Nanobody design against a protein adenylyltransferase

The target is a protein adenylyltransferase from Thermoprotei, possibly a single domain of it: MKPLKIKDRAVVKYNQEHWNILKKKRSKATKLLRTFRQRGLVSYVNGSVARGDVHRDSDIDIVFLHPVPTFMVEDAIYAEKFHISHKEIVQATPSSTPKAYIYLDEETCIHIPLGHFTPREEEFYRFGGLVSLKELLNDVRVPGVNKRLLVVIPVREGHVEFSVIGVESYVANILEISVDVIYERVKMLLRRDEKGRTGVFIKKILPADANIEEEARKLAQSSPSFRKRVRELLS

The starting nanobody, numbered sequentially rather than by an antibody scheme: QVQLQESGGGLVQAGGSLRLSCKASGITIKGKTMTWYRQAPGKERELVALIIFEDFTYTVDSVKGRFTISRDNVQNTVYLEMNNLKPEDTAVYYCNAIDHKKRRDYWGQGTQVTVSS

Backbone model:
């Protein structure tokens, strides 16, 4: 472990345009999290919208950490007058929990696990920063690691950023996740940067009107690795 | 009950030095982001210096080389050493602590620093 150098660190002050972008993205996320919560569905915001280090093109990622009936999520989306563009089912590796993605547009995506996440899989979301509806309503921004492998620590005027490399144990403690999760995520992001994005084990793009559970059932018939991870949902 | 108590302010002549202290109770400062802010009359509160970890520090350009932030985790206290003070440094100085795990921050009541010309 090497000590951090002063030049490896920055304090970023947000201008008014940045605060406006963040406010707009958080307002949209709040509408969705609120309608889900009113129906007993607990969800979170993950990534730059949770940390605050957004830019104009930043995604709004809304995440369920536990399986929920996807029709209830879809009903809530339509009740708030949002539109569904398309859906996907993805299993990143044969041992990973499959996930459904519901895309509302090019900006906003809802993540639903199709089986129970392992503790490590939940921690992957906390690595990037994760906020609840209550935290959104109280204007809370949280620490997390962005895709450039910078730890983002919110402060009043913006954030402090520094490389996660060499301070993994400190970051694991702040985020309350295993340091092994930090090492795994860093390794994955470094490989992606060096070699580009590789394919996933299963990726099935679905039209907006597809029934996610029916499509998952079809995939389970043809893939033992998929079936193993979604067994509870299909029984 | 979390409290941050600043001390060490006062009246000093230009070119002089002061050491501000921020004693925390009800929380441990280790692992927190500790920040000094100041507010001159009629102006907005502005960042002066911050410290995270044992040794990550930042100071704003207007006080760079003159002010130094430090922490003593055993005494649960953060310091701001202010050297070569100028009349422009006259302000109420506030301590802030950010608790990343509880996802909230805490403020002290402030200590007055007055620098006479």
């Amino acid at each position: 472990m090497k000590p951090l150098k002063i030049k490896d660190r920055a304090v970023v002050k947000y201008n008014q345009e940045h605060w406006n972008i963040l406010k707009k993205k958080r307002s949209k996320a709040t509408k969705l999290l609120r309608t889900f919560r009113q129906r007993g569905l607990v969800s979170y915001v993950n990534g730059s919208v949770a940390r605050g280090d957004v830019h104009r093109d930043s995604d709004i990622d809304i995440v369920f950490l536990h399986p929920v009936p996807t029709f209830m999520v879809e009903d809530a989306i339509y009740a708030e007058k949002f539109h569904i563009s398309h859906k996907e089912i993805v299993q990143a590796t044969p041992s990973s929990t499959p996930k459904a993605y519901i895309y509302l547009d090019e900006e906003t995506c809802i993540h639903i696990p199709l089986g129970h996440f392992t503790p490590r899989e939940e921690e992957f979301y906390r690595f990037g920063g994760l906020v609840s509806l209550k935290e959104l309503l109280n204007d809370v921004r949280v620490p997390g690691v962005n895709k450039r492998l910078l730890v983002v620590i919110p402060v009043r005027e913006g954030h402090v950023e520094f490389s996660v490399i060499g301070v993994e144990s400190y970051v694991a403690n702040i985020l309350e996740i295993s340091v092994d999760v930090i090492y795994e995520r860093v390794k994955m992001l470094l490989r992606r940067d060096e070699k580009g994005r590789t394919g996933v084990f299963i990726k099935k793009i679905l039209p907006a009107d597809a029934n996610i559970e029916e499509e998952a059932r079809k995939l389970a018939q043809s893939s033992p690795s998929f079936r193993k991870r979604v067994r509870e949902l299909l029984s | 009950q979390v409290q941050l108590q600043e001390s060490g302010g006062g009246l000093v002549q230009a070119g002089g030095s002061l050491r501000l202290s921020c004693k925390a109770s009800g929380i441990t400062i280790k692992g927190k982001t500790m920040t000094w802010y100041r507010q001159a009359p009629g102006k907005e509160r502005e960042l002066v210096a911050l410290i995270i970890f044992e040794d990550f520090t930042y100071t704003v350009d207007s006080v760079k080389g003159r002010f130094t932030i430090s922490r003593d985790n055993v005494q649960n206290t953060v310091y701001l050493e202010m050297n070569n003070l100028k009349p422009e440094d006259t302000a109420v100085y506030y301590c802030n602590a950010i608790d990343h795990k509880k996802r909230r921050d805490y403020w002290g009541q402030g200590t007055q620093v007055t620098v006479s010309s």

All structures and effects on binding here are a model's predictions, plausible perhaps, but not measurements.

What do D55E and F56V in CDR2 do together with I98Q in CDR3? They are predicted to be deleterious, so the starting design remains the baseline. Glu55 and Gln98 form hydrogen bonds to the target backbone at Leu4 and Pro154. However, Val56 trades the phenylalanine's contacts with target Arg9, Val160 and Phe162 for Ile6, and position 98 leaves target Val155. The lost packing may outweigh the new bonds.

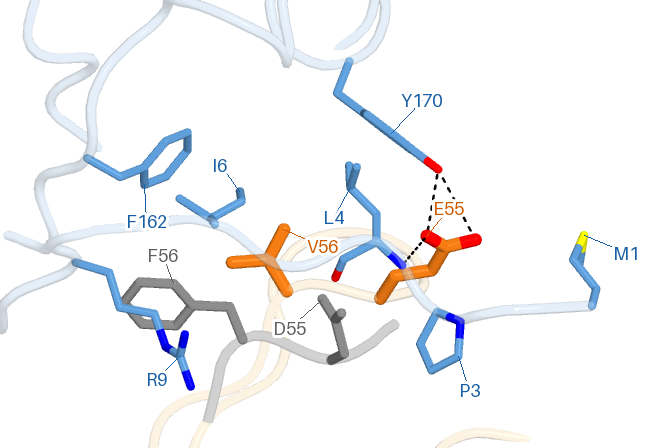
F56V and D55E near target Leu4, Ile6, Arg9 and Phe162, with old side chains gray, new ones orange and target residues blue. Each close-up shows one of several predicted models, with close polar atoms joined by dashes; a bond that most other predictions lack is treated as absent in the text.

What about F56S alone? The modelled interaction gets weaker. Serine also meets target Ile6 in place of Arg9, Val160 and Phe162. Binder Tyr58 picks up Arg9, but a small polar side chain apparently cannot replace the ring's broad nonpolar surface.

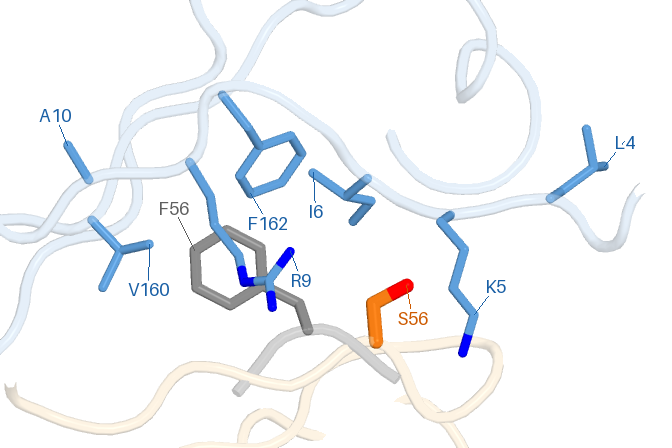
F56S beside target Ile6, Arg9, Val160 and Phe162.

How does the design fare with D55W, F56Y, Y58L and R103M? It comes out far behind in the prediction, with no reliable pose. Methionine cannot keep the salt bridge from CDR3's Arg103 to target Glu135, but the simultaneous CDR2 replacements leave the cause open.

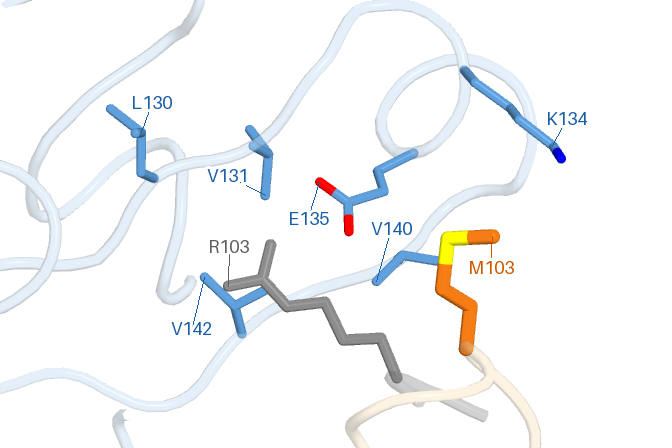
R103M near target Leu130, Glu135 and Val142.

What happens with L50Y in CDR2? It is predicted to destabilize the complex. Tyrosine keeps target Val160 and adds Val11, yet binder Tyr37 loses its hydrogen bond to target Glu157, binder His100 leaves target Pro143, and binder Arg45 approaches the like-charged target Arg156. The larger ring may shift how the nanobody sits.

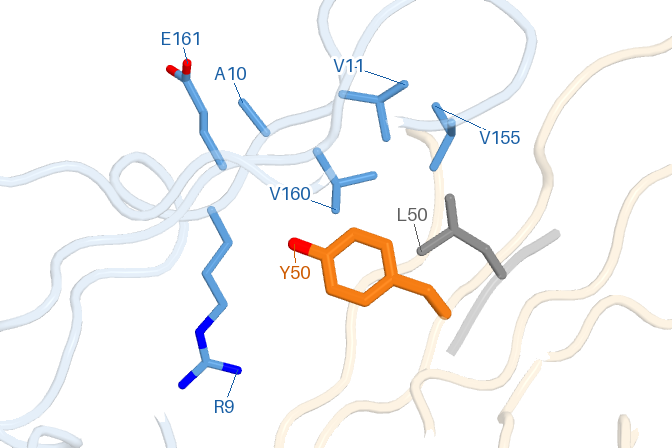
L50Y beside target Val11 and Val160.

Does D55N make a difference? It is predicted to be neutral, and the baseline stays. Asp55 only grazes target Pro3 and Leu4, and asparagine finds no lasting partner, so the charge seems to matter little here.

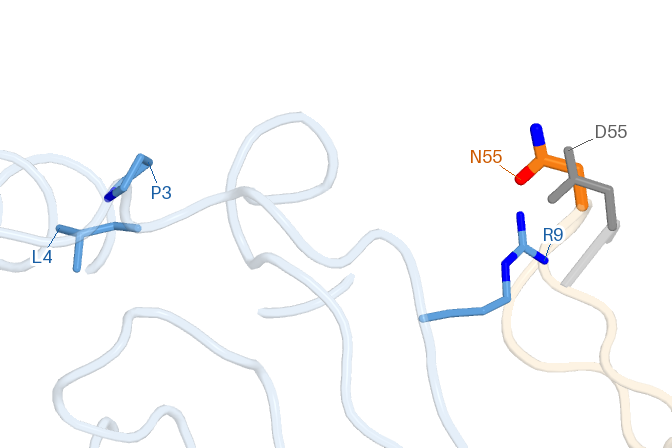
D55N near target Pro3, Leu4 and Arg9.

What comes of combining G31S and T33R in CDR1 with L50F? The modelled interaction gets much weaker, and the pose becomes uncertain. Thr33 lies near target Ile153 and Leu50 against Val160. Arginine and phenylalanine could crowd this nonpolar patch, though neither is tested alone.

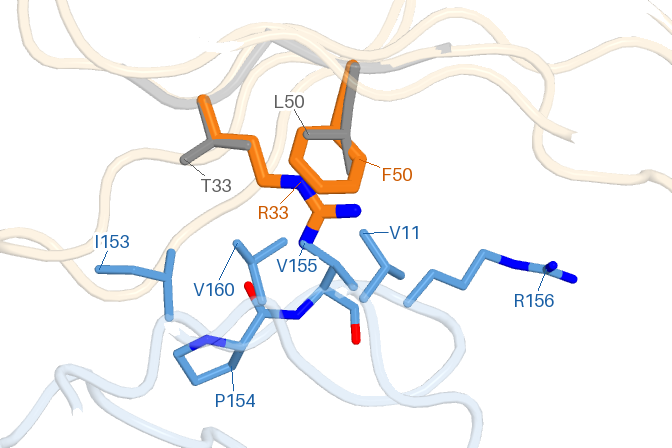
L50F and T33R, overlaid on the baseline's pose, near target Ile153, Val155 and Val160.

How do G31S, F53G and T57P fare? They come out behind in the prediction. Ser31 makes no lasting contact, while the backbones of Gly53 and Pro57 hydrogen-bond to target Tyr170 and Arg9. Removing the CDR2 ring at 53 gives up packing against target Leu4, Phe162 and Tyr170, and binder Phe56 loses Phe162 too, probably a poor exchange.

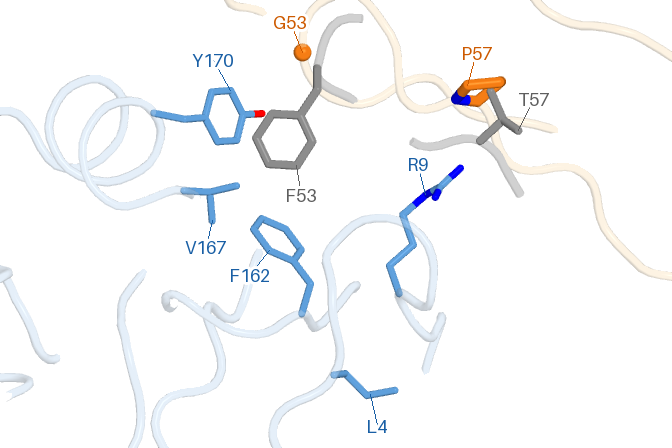
F53G and T57P near target Leu4, Arg9, Phe162 and Tyr170.

What is the effect of L50Y, D55Q, K101R and R103E? The set is predicted to be strongly deleterious, leaving no dependable pose. L50Y is already unfavorable alone, and Glu103 would put a negative charge where arginine pairs with target Glu135. K101R also alters the binder's hydrogen-bond partner for target Asn173.

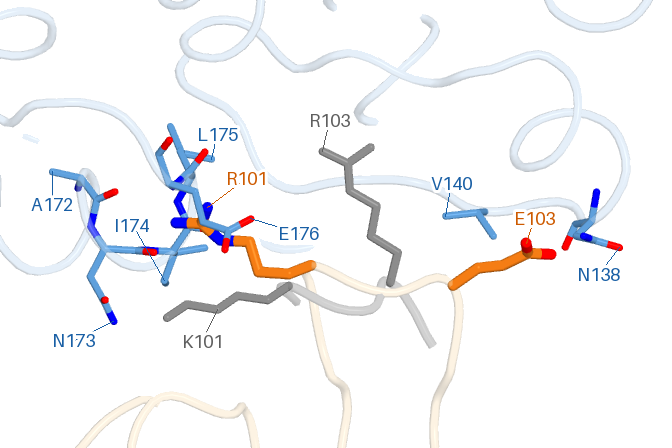
R103E and K101R, overlaid on the baseline's pose, near target Val140, Asn173 and Glu176.

And L50G, F53W, D55S and I98N? These are predicted to destabilize the complex greatly, and the model cannot place the binder with confidence. Glycine and asparagine remove hydrophobic side chains facing target Val160 and Val155, while tryptophan adds bulk beside Tyr170. Any of these could contribute.

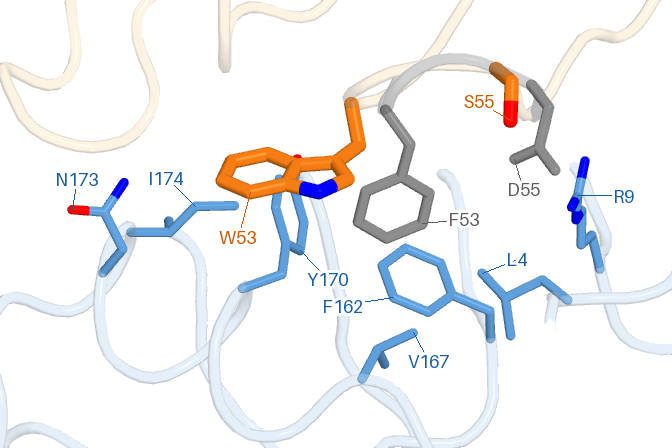
F53W and D55S, overlaid on the baseline's pose, near target Leu4, Phe162 and Tyr170.

What do G31F, F56Y and Y58D do? The modelled interaction gets weaker. Phe31 reaches target Tyr170 and Asn173, and Asp58 keeps the contact with Val11. Tyr56, however, retains target Arg9 while losing Val160 and Phe162, so its hydroxyl may suit that nonpolar site poorly.

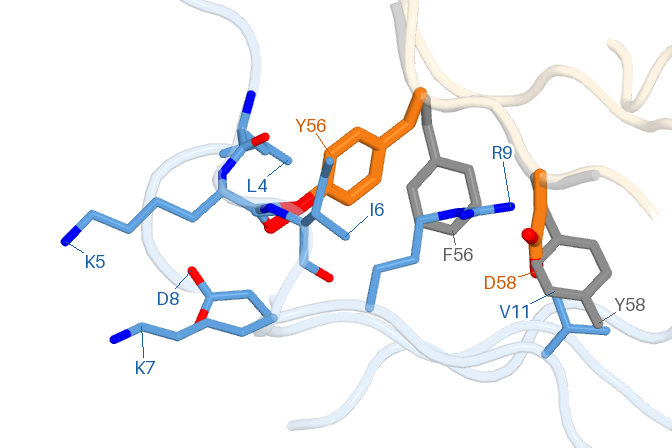
F56Y and Y58D near target Ile6, Arg9 and Val11.

How does the set T33S, D55L, F56L and R103K compare? It falls behind the baseline in the prediction. Leu55 gains target Leu4, Val167 and Tyr170, but binder Phe53 loses Tyr170 and Leu56 no longer reaches target Val160. Lys103 preserves the salt bridge to target Glu135 without arginine's hydrogen bond to the Leu130 backbone. With gains and losses mixed, no single cause is clear.

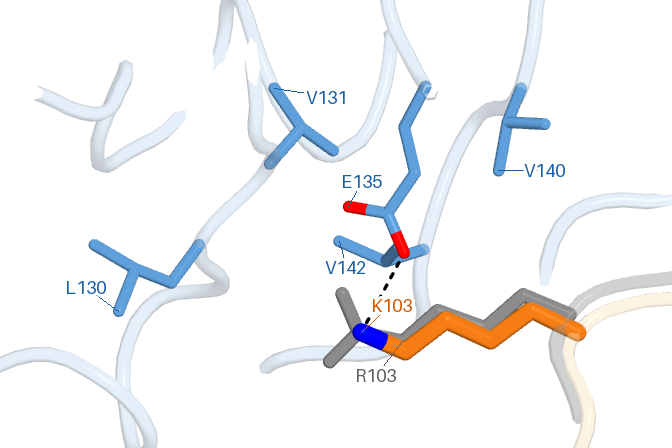
R103K beside target Leu130, Glu135 and Val142.

What does G31F do by itself? It is predicted to be beneficial and becomes the new baseline. Where glycine has no steady contact, the ring rests against target Tyr170 and Asn173, probably covering unused helix surface, and binder Ile52 gains target Ile153. This suggests that F56Y, Y58D or both masked its benefit earlier.

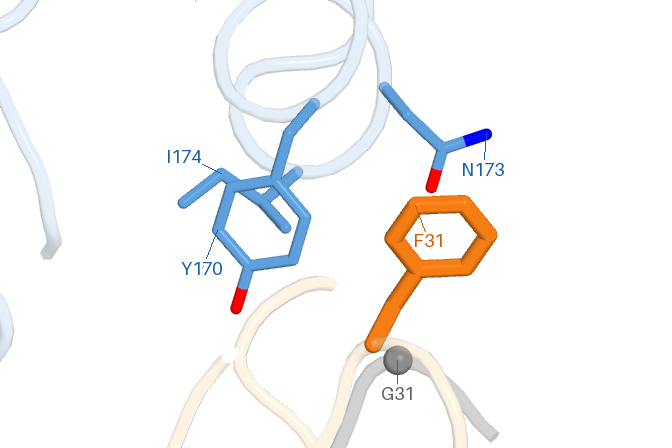
G31F beside target Tyr170, Asn173 and Ile174.

What follows from adding T33V, F53L and Y58D? The modelled interaction gets stronger, and all are carried forward. Val33 swaps a hydroxyl for a methyl and settles against target Val155, a natural hydrophobic match. Leu53 gives up target Leu4 and Val167 but meets Phe162 and keeps Tyr170, adding a backbone hydrogen bond to it. Asp58 still touches target Val11, and binder His100 gains a hydrogen bond to the backbone of target Pro154. The credit cannot be divided, but tolerance of Asp58 points toward F56Y as the earlier liability.

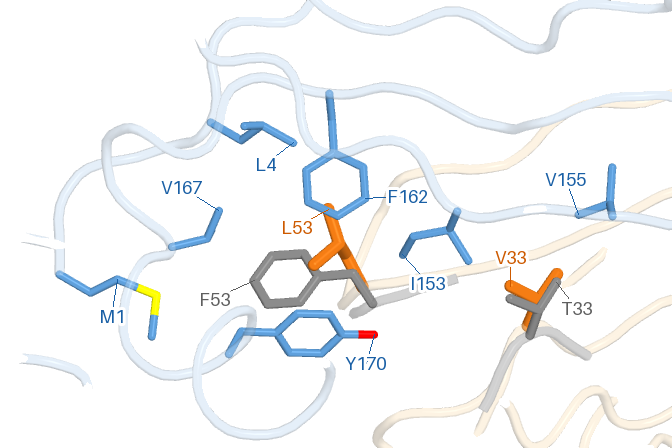
F53L and T33V near target Val155, Phe162 and Tyr170.

How do F31G, L53I, K101L and D105K perform? They come out far behind in the prediction. Gly31 forfeits the ring's packing on target Tyr170 and Asn173, Ile53 loses Phe162, and Leu101 cannot reproduce lysine's hydrogen bonds to Asn173. Position 105, previously near target Arg156, turns positive and loses contact. A looser hold on the target's Tyr170 helix is a likely part of the cost.

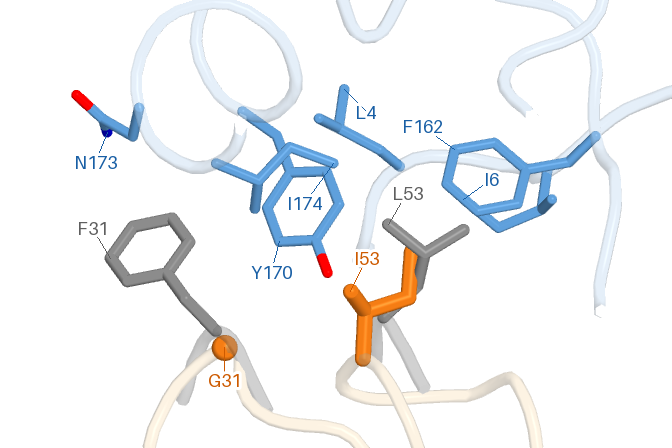
L53I and F31G near target Ile6, Phe162, Tyr170 and Asn173.

What about T28S, K30E and K32A in CDR1, along with I52V? They are predicted to stabilize the complex and join the baseline. The contacts do not explain why. Ser28 has no steady target contact, Glu30 and Ala32 only brush target Tyr170, and Val52 sits more loosely against Val160, Phe162 and Tyr170. Binder Lys101 gains target Ile174, but the backbone hydrogen bonds from positions 30 and 53 to Tyr170 disappear.

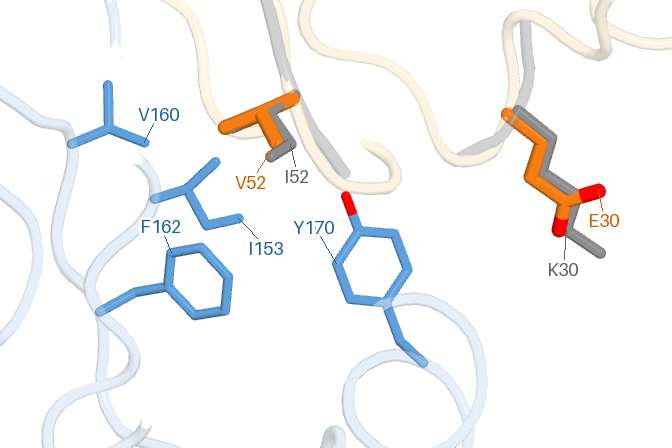
I52V and K30E near target Ile153, Val160, Phe162 and Tyr170.

What happens with E30K, V52R and F56M? The combination is predicted to be highly deleterious, with no trustworthy pose. Arg52 would push a long, charged side chain toward target Ile153, Val160 and Phe162, while Met56 removes the ring lying across Arg9, Ala10, Val11 and Phe162. Either seems a likelier cause than restoring Lys30, which earlier baselines carry.

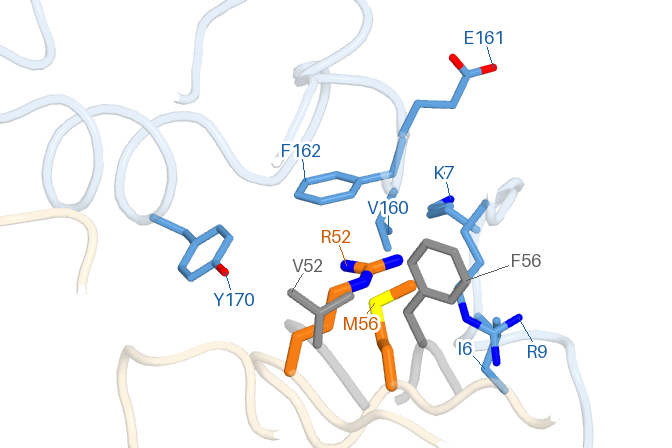
F56M and V52R near target Arg9, Val160 and Phe162.

Where do F31L, L53T, D58H and R103Y leave the design? The modelled interaction gets weaker, so none is kept. Leu31 holds target Asn173 but loses Tyr170 and Ile174, and Thr53 loses Phe162 and Val167. His58 keeps target Val11, while Tyr103 trades the Glu135 salt bridge for contact with Arg141. Both reduced packing and the lost charge pair plausibly contribute.

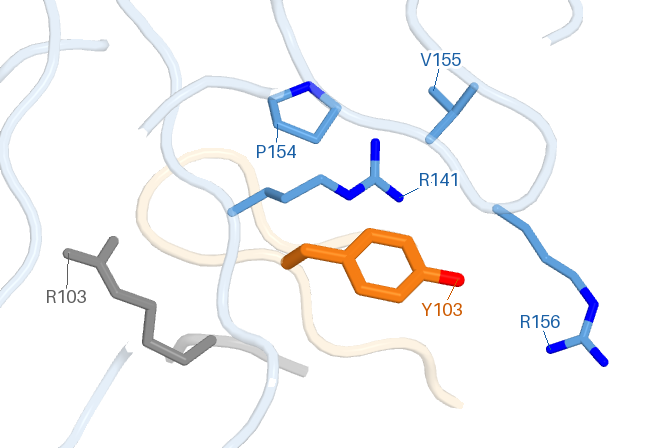
R103Y, with the baseline binder overlaid on the new pose, near target Arg141 and Arg156.

The best design carries T28S, K30E, G31F, K32A, T33V, I52V, F53L and Y58D, and comes out far ahead of the start in the prediction, with a confidently modelled interface: QVQLQESGGGLVQAGGSLRLSCKASGISIEFAVMTWYRQAPGKERELVALIVLEDFTDTVDSVKGRFTISRDNVQNTVYLEMNNLKPEDTAVYYCNAIDHKKRRDYWGQGTQVTVSS

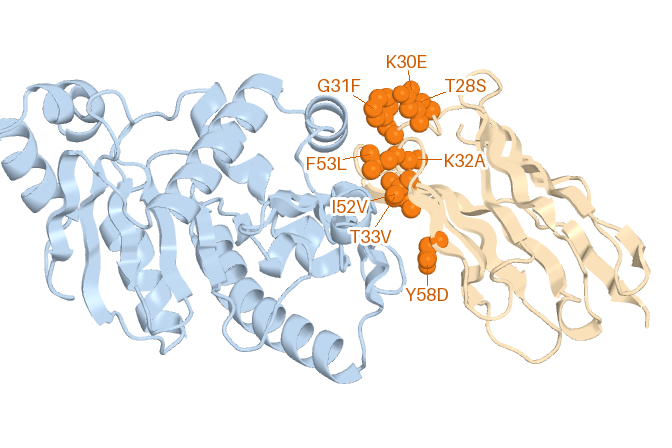
The final complex, with the target pale blue, the binder pale orange and side chains that differ from the start as orange spheres.

The predictions favor hydrophobic side chains of the right size on this target's strands and helix. Single replacements support binder Phe31 against target Tyr170, Asn173 and Ile174, Phe56 across target Arg9 to Val11 and Phe162, and Leu50 against target Val11 and Val160. Binder Val33 and Ile98 at target Val155, and Leu53 at target Phe162, Val167 and Tyr170, extend this packing, though their evidence comes from combinations.

Around that core, the favored model has polar partners. Binder Arg103, Asp105 and Asp55 form salt bridges with target Glu135, Arg156 and Arg9, while binder Tyr37, His100 and Lys101 hydrogen-bond to target Glu157, the Pro154 backbone and Asn173. Binder position 58 appears to accept quite different side chains.

The predictions argue against shrinking Phe56 or putting tyrosine at 50 and, less directly, against tyrosine at 56, arginine at 33 or 52, and removing the positive charge at 103. New hydrogen bonds do not appear to repay the loss of core packing.